# Nanobody mutations against a DUF35 domain-containing protein

The target was a DUF35 domain-containing protein from Candidatus Marsarchaeota.

Target sequence: MDSQFHSQLKTKKSFLEGLKRGEILFSQCEKCSQKYLPPREICKVCGSKSLALKPVDLSHAKVVACTFIQVPPERYSNEEGYGIAVVEFKDNLRLLGRLNTALKDPIKIVGLNVKVVVEKSKPDFWFEL

Starting nanobody, numbered sequentially along the chain: QVQLQESGGGLVQAGGSLRLTCALSERDSSIKWLGWFRQPPGKEREFVASLIPRVGLTHYTDSVKGRFTISRDNAENTLYLQMNSLKTEDTAVYYCAAARLLFGIEPEWYDYWGQGTQVTVSS

Computed backbone of the complex, before any changes:
Amino acid sequence: MDSQFHSQLKTKKSFLEGLKRGEILFSQCEKCSQKYLPPREICKVCGSKSLALKPVDLSHAKVVACTFIQVPPERYSNEEGYGIAVVEFKDNLRLLGRLNTALKDPIKIVGLNVKVVVEKSKPDFWFEL
Amino acid sequence: QVQLQESGGGLVQAGGSLRLTCALSERDSSIKWLGWFRQPPGKEREFVASLIPRVGLTHYTDSVKGRFTISRDNAENTLYLQMNSLKTEDTAVYYCAAARLLFGIEPEWYDYWGQGTQVTVSS
């Protein structure tokens, strides 16, 4: 467990450093080409530990699923207008994240393009319509 | 730094119920994901249930669907796992965990972990 845990910490560290540069990283297995977002240290398909970290092309981001807060706003902070979305990039890479939008109708939102916002200092990311 | 402390474990007969509690030592708005994991004897830690606090969205591993319920008391800053219709295969050390990124069920992406509480289900 320690060695596998330490390997995942390297990938997590690299992902966070990528966010500090404005990048979202995925991993691709060098043996079978399987892609992972979030990135993995070990390929689930072939077991290889040889995976390359690559930046996601953030310019091609589309909502494929979303949902919104169902509790009354007075029970939450200023951020209670946020939703959650699954966003698809090129090559069918998908990422779950917060969705910030005034429009809260999933039927109207699914299929729309989103801006990926990367906050370098925390670091963090979210999606905006 | 938030600290997590589980309680409510114990010995229970098959078919019985237990409620696990996870107290979070402080509020941390950077926490995006809360979850329960378990480690059965001689096995790796595995996902049980998760909750996204901001929207209340939950997800369960297939073997516990319909029997376990994850929930949160925001006022008490507490996460729960209600376990009903317990089976001997539910025997494990149960851990609560929290993550600052929304990356699903992989334990490697959780940042904070409790010490664990033993659940033993006898036949």

All structures and outcomes were computed rather than measured, and every statement about binding rests on a predicted interface score.

## R54S + L101I

In the starting nanobody, the first working design, CDR2 Arg54 formed a salt bridge with target Glu79, and CDR3 Leu101 lay against target Phe15 and Phe125. Replacing them with serine and isoleucine was predicted to be harmless but brought no gain, so neither mutation was kept. Both new side chains only grazed the target, and binder Phe103 lost its packing with target Phe15 and Leu95. The Glu79 salt bridge therefore appeared dispensable.

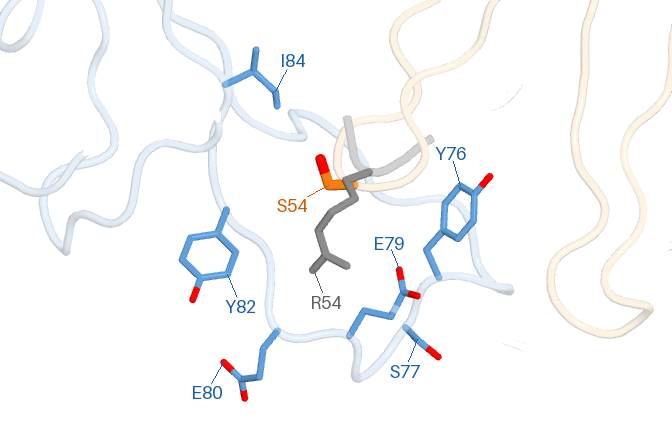
R54S near target Tyr76, Glu79, Tyr82 and Ile84, with the old side chain in gray, the new one in orange and target residues in blue. Throughout, dashed lines are the polar contacts of just the one model drawn; the description keeps to bonds found in a majority of the models.

## E106G + D111E

This design altered CDR3 Glu106, which paired with target Arg40 and Lys44, and Asp111, which paired with target Lys12. Predicted affinity was far lower, and the pair was discarded. No reliable binding arrangement emerged. Glycine removes a charge and loosens the backbone, while glutamate holds its charge farther out than aspartate; either could have disturbed the salt bridges.

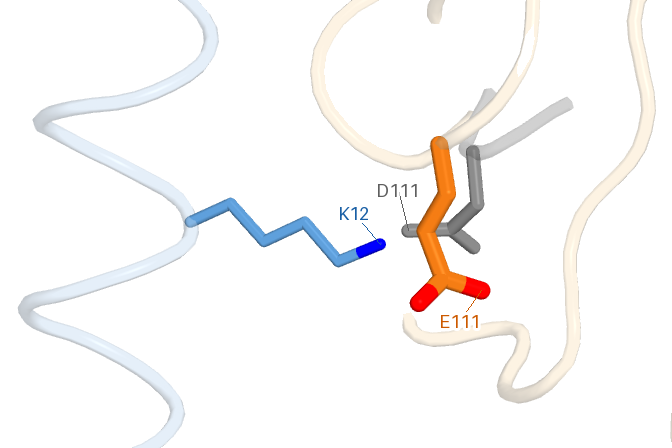
D111E beside target Lys12.

## R54I + F103N

Binder Arg54, the partner of target Glu79, became isoleucine, and binder Phe103, nestled among target Phe15, Pro38, Leu95 and Phe125, became asparagine. The combination was computed to be highly unfavorable and was dropped. The complex could not be modelled with confidence. A small polar amide in a hydrophobic pocket was a plausible cause, although the mutations were not separated.

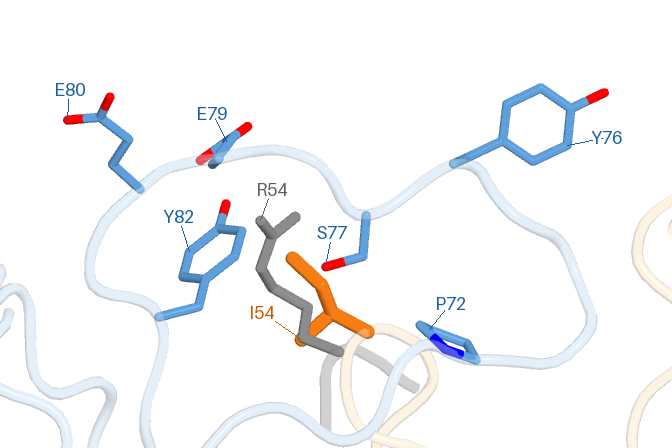
R54I with target Tyr76, Glu79 and Tyr82.

## I52M + R54I

Both mutations fell in CDR2, where Ile52 rested on target Ile84 and Arg54 paired with target Glu79. Together they were predicted to strengthen binding, giving a new working design.

The nanobody shifted. Met52 reached target Tyr82 as well as Ile84, and Ile54 packed against target Arg75, Tyr76 and Tyr82. Binder Val55 traded target Ile84 for Val71 and Tyr82, binder Tyr110 gained a backbone hydrogen bond to target Lys12, and binder Lys32 moved away from the like-charged target Arg98. Nonpolar packing around the tyrosines may have outweighed the lost salt bridge. The result also pointed to Asn103 as the likelier problem in the preceding design.

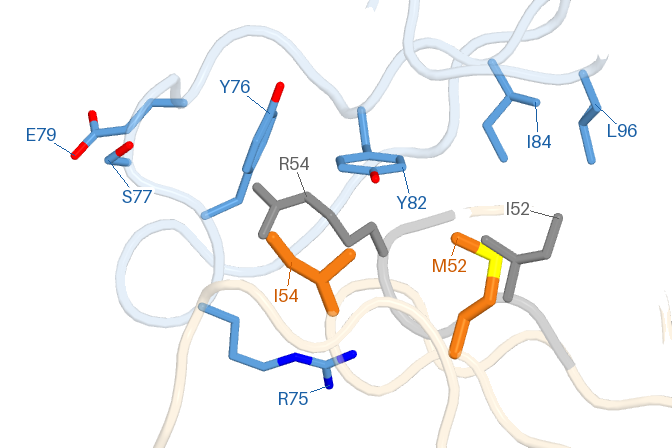
I52M + R54I among target Arg75, Tyr76, Glu79, Tyr82 and Ile84.

## F103D + Y110G

Aspartate replaced binder Phe103 in the pocket lined by target Phe15, Pro38, Leu95 and Phe125, and glycine replaced binder Tyr110, whose backbone bonded to target Lys12. This design was far inferior by the score and was set aside. Its placement on the target was uncertain. Burying a carboxylate is costly, and glycine may also have destabilized the CDR3 conformation.

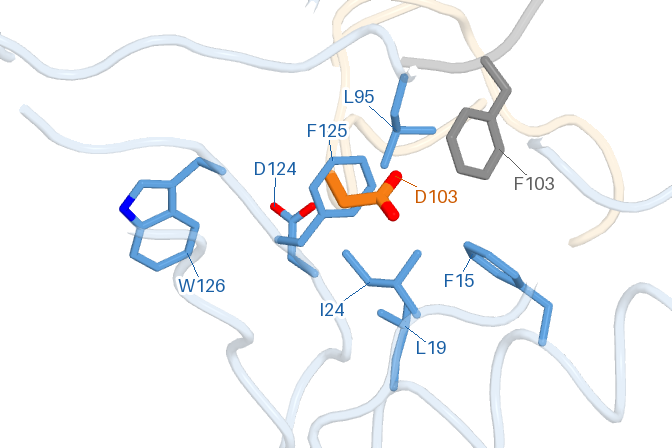
F103D, laid onto the earlier design's pose, near target Phe15, Leu95 and Phe125.

## P53A + R100F

Binder Pro53 only brushed target Arg75, whereas binder Arg100 lay along target Lys122 and hydrogen-bonded to its backbone. Their mutation to alanine and phenylalanine was predicted to be harmful and was not retained. Ala53 remained marginal, and Phe100 made only glancing contact with target Lys122 and Asp124. The lost hydrogen bond, which a phenyl ring cannot supply, or the loss of proline's rigidity could account for the result.

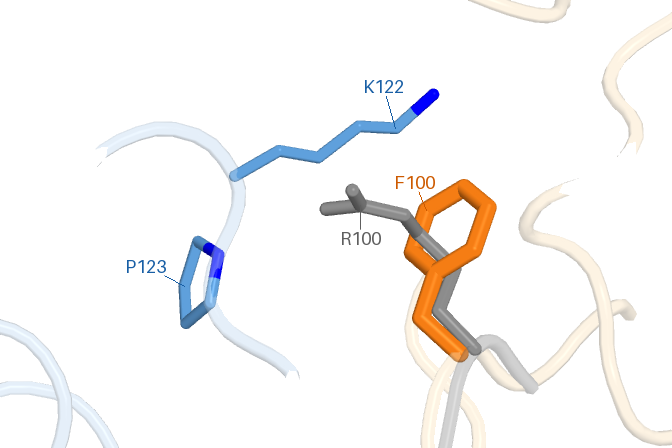
R100F next to target Lys122 and Pro123.

## P53E + F103V

Binder Pro53, at the fringe of target Arg75, was changed to glutamate, and the pocket residue Phe103 to valine. Predicted affinity fell, leaving the working design unchanged. Glu53 formed a salt bridge with target Arg75, but Val103 kept target Phe15, Pro38 and Phe125 without reaching Leu95. Binder Met52 also left target Tyr82, and binder Leu101 exchanged target Phe125 for Leu16. The new ion pair may not have compensated for a poorly filled pocket.

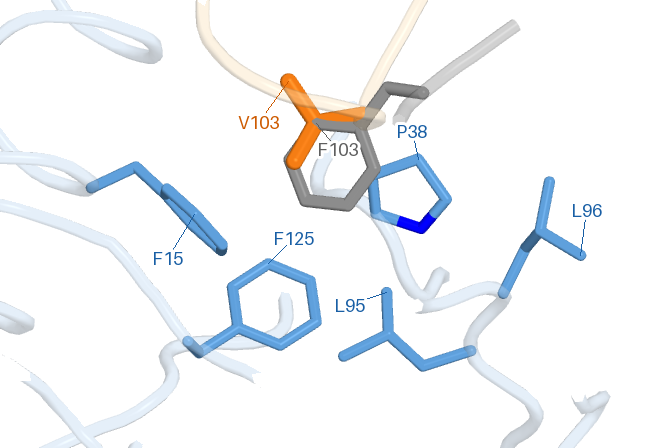
F103V among target Phe15, Pro38, Leu95 and Phe125.

## K32R + L102F

CDR1 Lys32 formed a salt bridge with target Asp124, and CDR3 Leu102 lay over target Gly97 and Arg98. Substituting arginine and phenylalanine was computed to be favorable, and both entered the working design.

Arg32 preserved the salt bridge, while Phe102 covered target Ile84, Leu96, Gly97 and Arg98. Glycine leaves a strand's surface exposed, which plausibly suited a broad, flat ring, though neither mutation was tested alone. The nanobody shifted again: its Glu106 paired with target Arg40 and its Trp109 reached target Thr11, while its Met52 lost target Tyr82 and Ile84, and its Val55 lost target Val71.

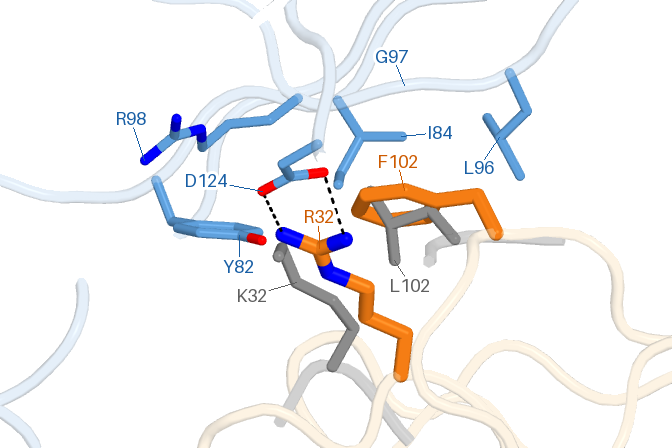
K32R + L102F with target Ile84, Leu96, Gly97, Arg98 and Asp124.

## Y110H

Binder Tyr110, by now only in faint contact with target Lys12, was mutated to histidine. This was predicted to weaken binding greatly, and tyrosine stayed. His110 made the same faint contact, so the interface offered no explanation. The tyrosine may have supported the shape of CDR3 from within the nanobody.

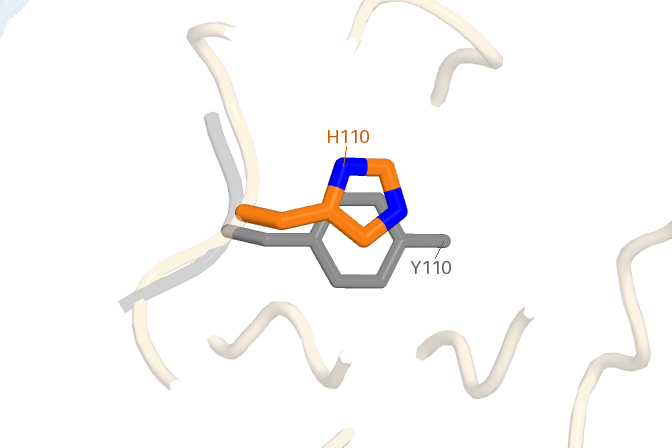
Y110H, with no target residue close enough to be drawn.

## F102D + D111N

This design put aspartate in place of binder Phe102, which spanned target Ile84 and Leu96 through Arg98, and asparagine in place of binder Asp111, the partner of target Lys12. It proved far inferior by the score and was rejected. The prediction settled on no credible complex. The pair both placed a charge on a largely nonpolar patch and neutralized one side of a salt bridge.

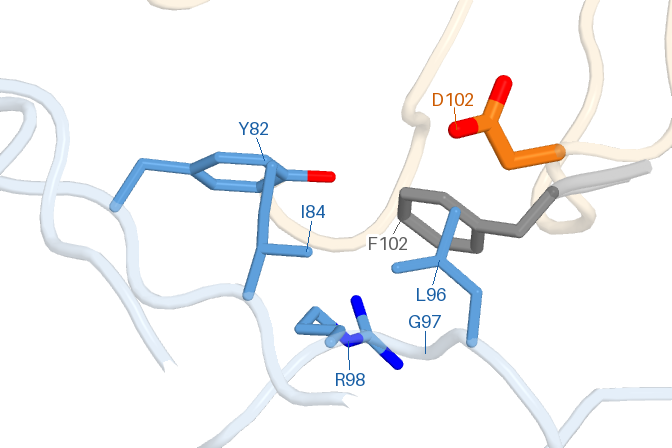
F102D facing target Ile84, Leu96, Gly97 and Arg98.

## F102D

Binder Phe102, lying across the same target strand residues, was next changed to aspartate alone. Predicted affinity was again far lower, and phenylalanine was retained. Asp102 touched target Leu96 and Gly97 but lost Ile84 and formed no salt bridge with the nearby Arg98. Binder Trp109 left target Thr11, and new packing by binder Arg32, Arg45 and Met52 did not make up the difference. The patch appeared to need nonpolar coverage more than a countercharge.

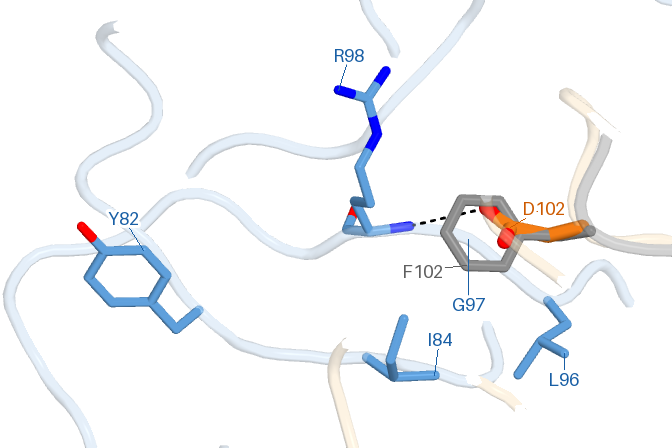
F102D beside target Tyr82, Ile84, Leu96, Gly97 and Arg98.

## E108S

Serine replaced binder Glu108, which leaned on Gln8 in the target's N-terminal helical region. The mutation was predicted to be very harmful and was not adopted. Ser108 contacted target Gln8 and Leu9 and made a backbone hydrogen bond to Lys12, but binder Phe102 lost target Ile84 and binder Trp109 lost target Thr11. The shorter residue may have reseated CDR3 at the expense of these aromatic contacts.

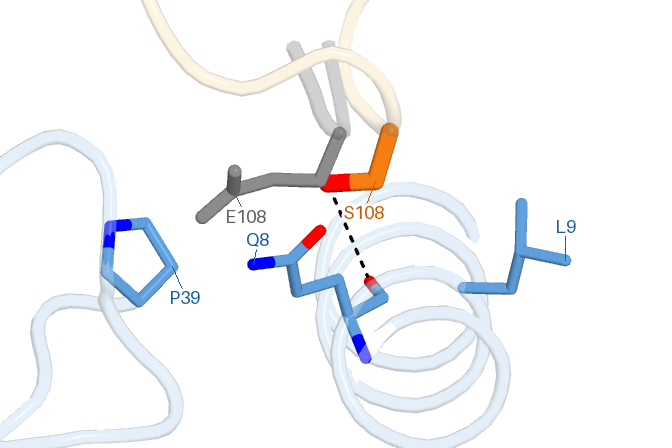
E108S near target Gln8, Leu9 and Pro39.

## F103V

Binder Phe103, now packed against target Phe15, Pro38 and Leu95, was mutated to valine alone. The change was computed to be strongly unfavorable and was discarded. Val103 touched target Phe15, Pro38 and Phe125 but again missed Leu95, suggesting that hydrophobicity was insufficient without the reach of the ring.

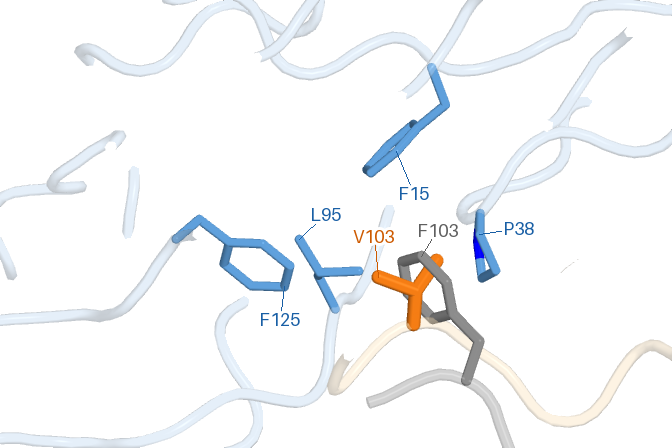
F103V in relation to target Phe15, Pro38, Leu95 and Phe125.

## I105D + E108D

Aspartate was introduced at binder Ile105, which had no persistent target contact, and at binder Glu108, which rested on target Gln8. The pair was predicted to weaken binding and was not carried forward. Asp105 likewise found no stable partner. Asp108 kept target Gln8 and gained a backbone hydrogen bond to Lys12, but the nanobody shifted and its Trp109 lost target Thr11. The resemblance to E108S suggested that side-chain length mattered at position 108, although Asp105 may have contributed.

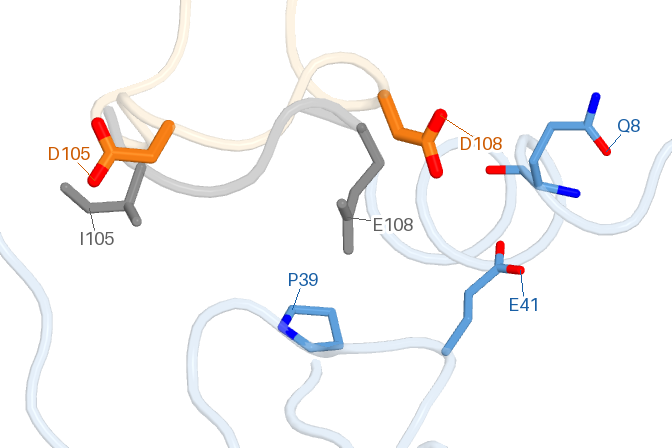
I105D + E108D with target Gln8, Pro39 and Glu41.

## F103I

Isoleucine was tried in place of binder Phe103, against target Phe15, Pro38 and Leu95. Predicted affinity dropped sharply, so the working design stood. Like valine, Ile103 reached target Phe125 but not Leu95. Target Ile84 also lost binder Phe102 and met binder Val55 instead. Even this larger branched side chain seemed a poor substitute for an aromatic ring.

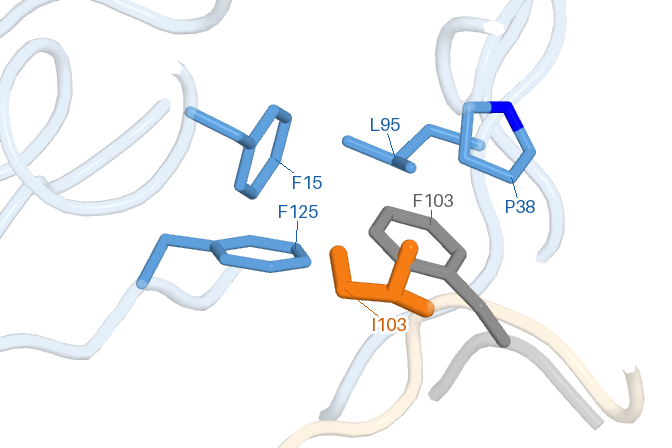
F103I surrounded by target Phe15, Pro38, Leu95 and Phe125.

## W109Y

Binder Trp109 sat between the target's helical Thr11, Lys12 and Phe15 and its loop residues Pro38 and Pro39. Mutation to tyrosine was predicted to be helpful, and this became the working design. Tyr109 gave up target Phe15 but kept Thr11, Lys12 and Pro38, and hydrogen-bonded to the Pro39 backbone. Binder Trp33 gained packing with target Leu96, as did binder Leu101 with target Leu16. A smaller ring tipped with a hydroxyl probably fitted this cleft better.

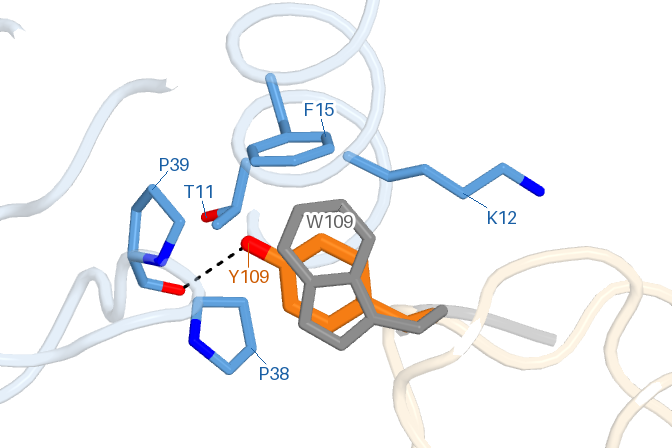
W109Y amid target Thr11, Lys12, Phe15, Pro38 and Pro39.

## I54L + E106V

Binder Ile54, which packed against target Tyr82, became leucine, and binder Glu106, now only skimming target Arg40, became valine. The design was far inferior by the score, and neither mutation was kept. Leu54 left target Tyr82 for Ile69 and Pro73, while Val106 grazed target Pro38 and Arg40. Binder Met52 lost target Leu96, and binder Glu108 approached the like-charged target Glu41. Displaced CDR2 packing or poorer electrostatics could each have been responsible.

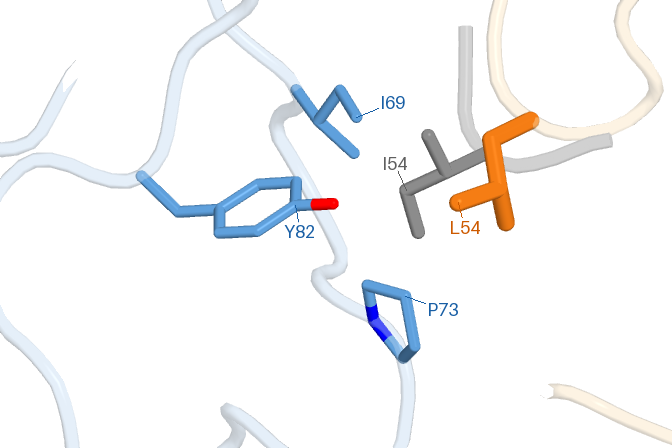
I54L near target Ile69, Pro73 and Tyr82.

## The best design and the target's preferences

The best design carried K32R + I52M + R54I + L102F + W109Y. It was far superior to the starting nanobody by the score, with moderate confidence in the predicted interface.

Final sequence: QVQLQESGGGLVQAGGSLRLTCALSERDSSIRWLGWFRQPPGKEREFVASLMPIVGLTHYTDSVKGRFTISRDNAENTLYLQMNSLKTEDTAVYYCAAARLFFGIEPEYYDYWGQGTQVTVSS

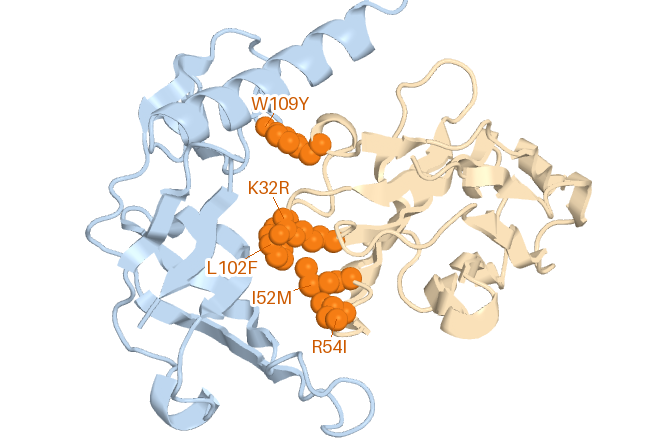
The final complex, with the target in pale blue, the binder in pale orange and side chains that differ from the start as orange spheres.

The predictions favored an interface built on CDR3 aromatics: Phe102 across target Ile84 and Leu96 through Arg98, Phe103 against target Phe15, Pro38 and Leu95, and Tyr109 reaching the target Pro39 backbone. Nonpolar support came from binder Trp33 and Met52 on target Leu96, Ile54 on target Tyr82, Val55 on target Ile69, and Leu101 on target Leu16. The best design also kept a positive charge at position 32 for target Asp124, despite the nearby target Arg98, and aspartate at position 111 for target Lys12, though neither was varied alone.

The predictions most clearly disfavored aspartate at binder position 102, smaller aliphatic residues at 103, serine at 108 and histidine at 110. Polar residues at 103 and replacements of Pro53, Arg100, Glu106 or Asp111 also fared poorly, but only in combinations. Overall, they favored preserving aromatic packing over adding peripheral polar contacts.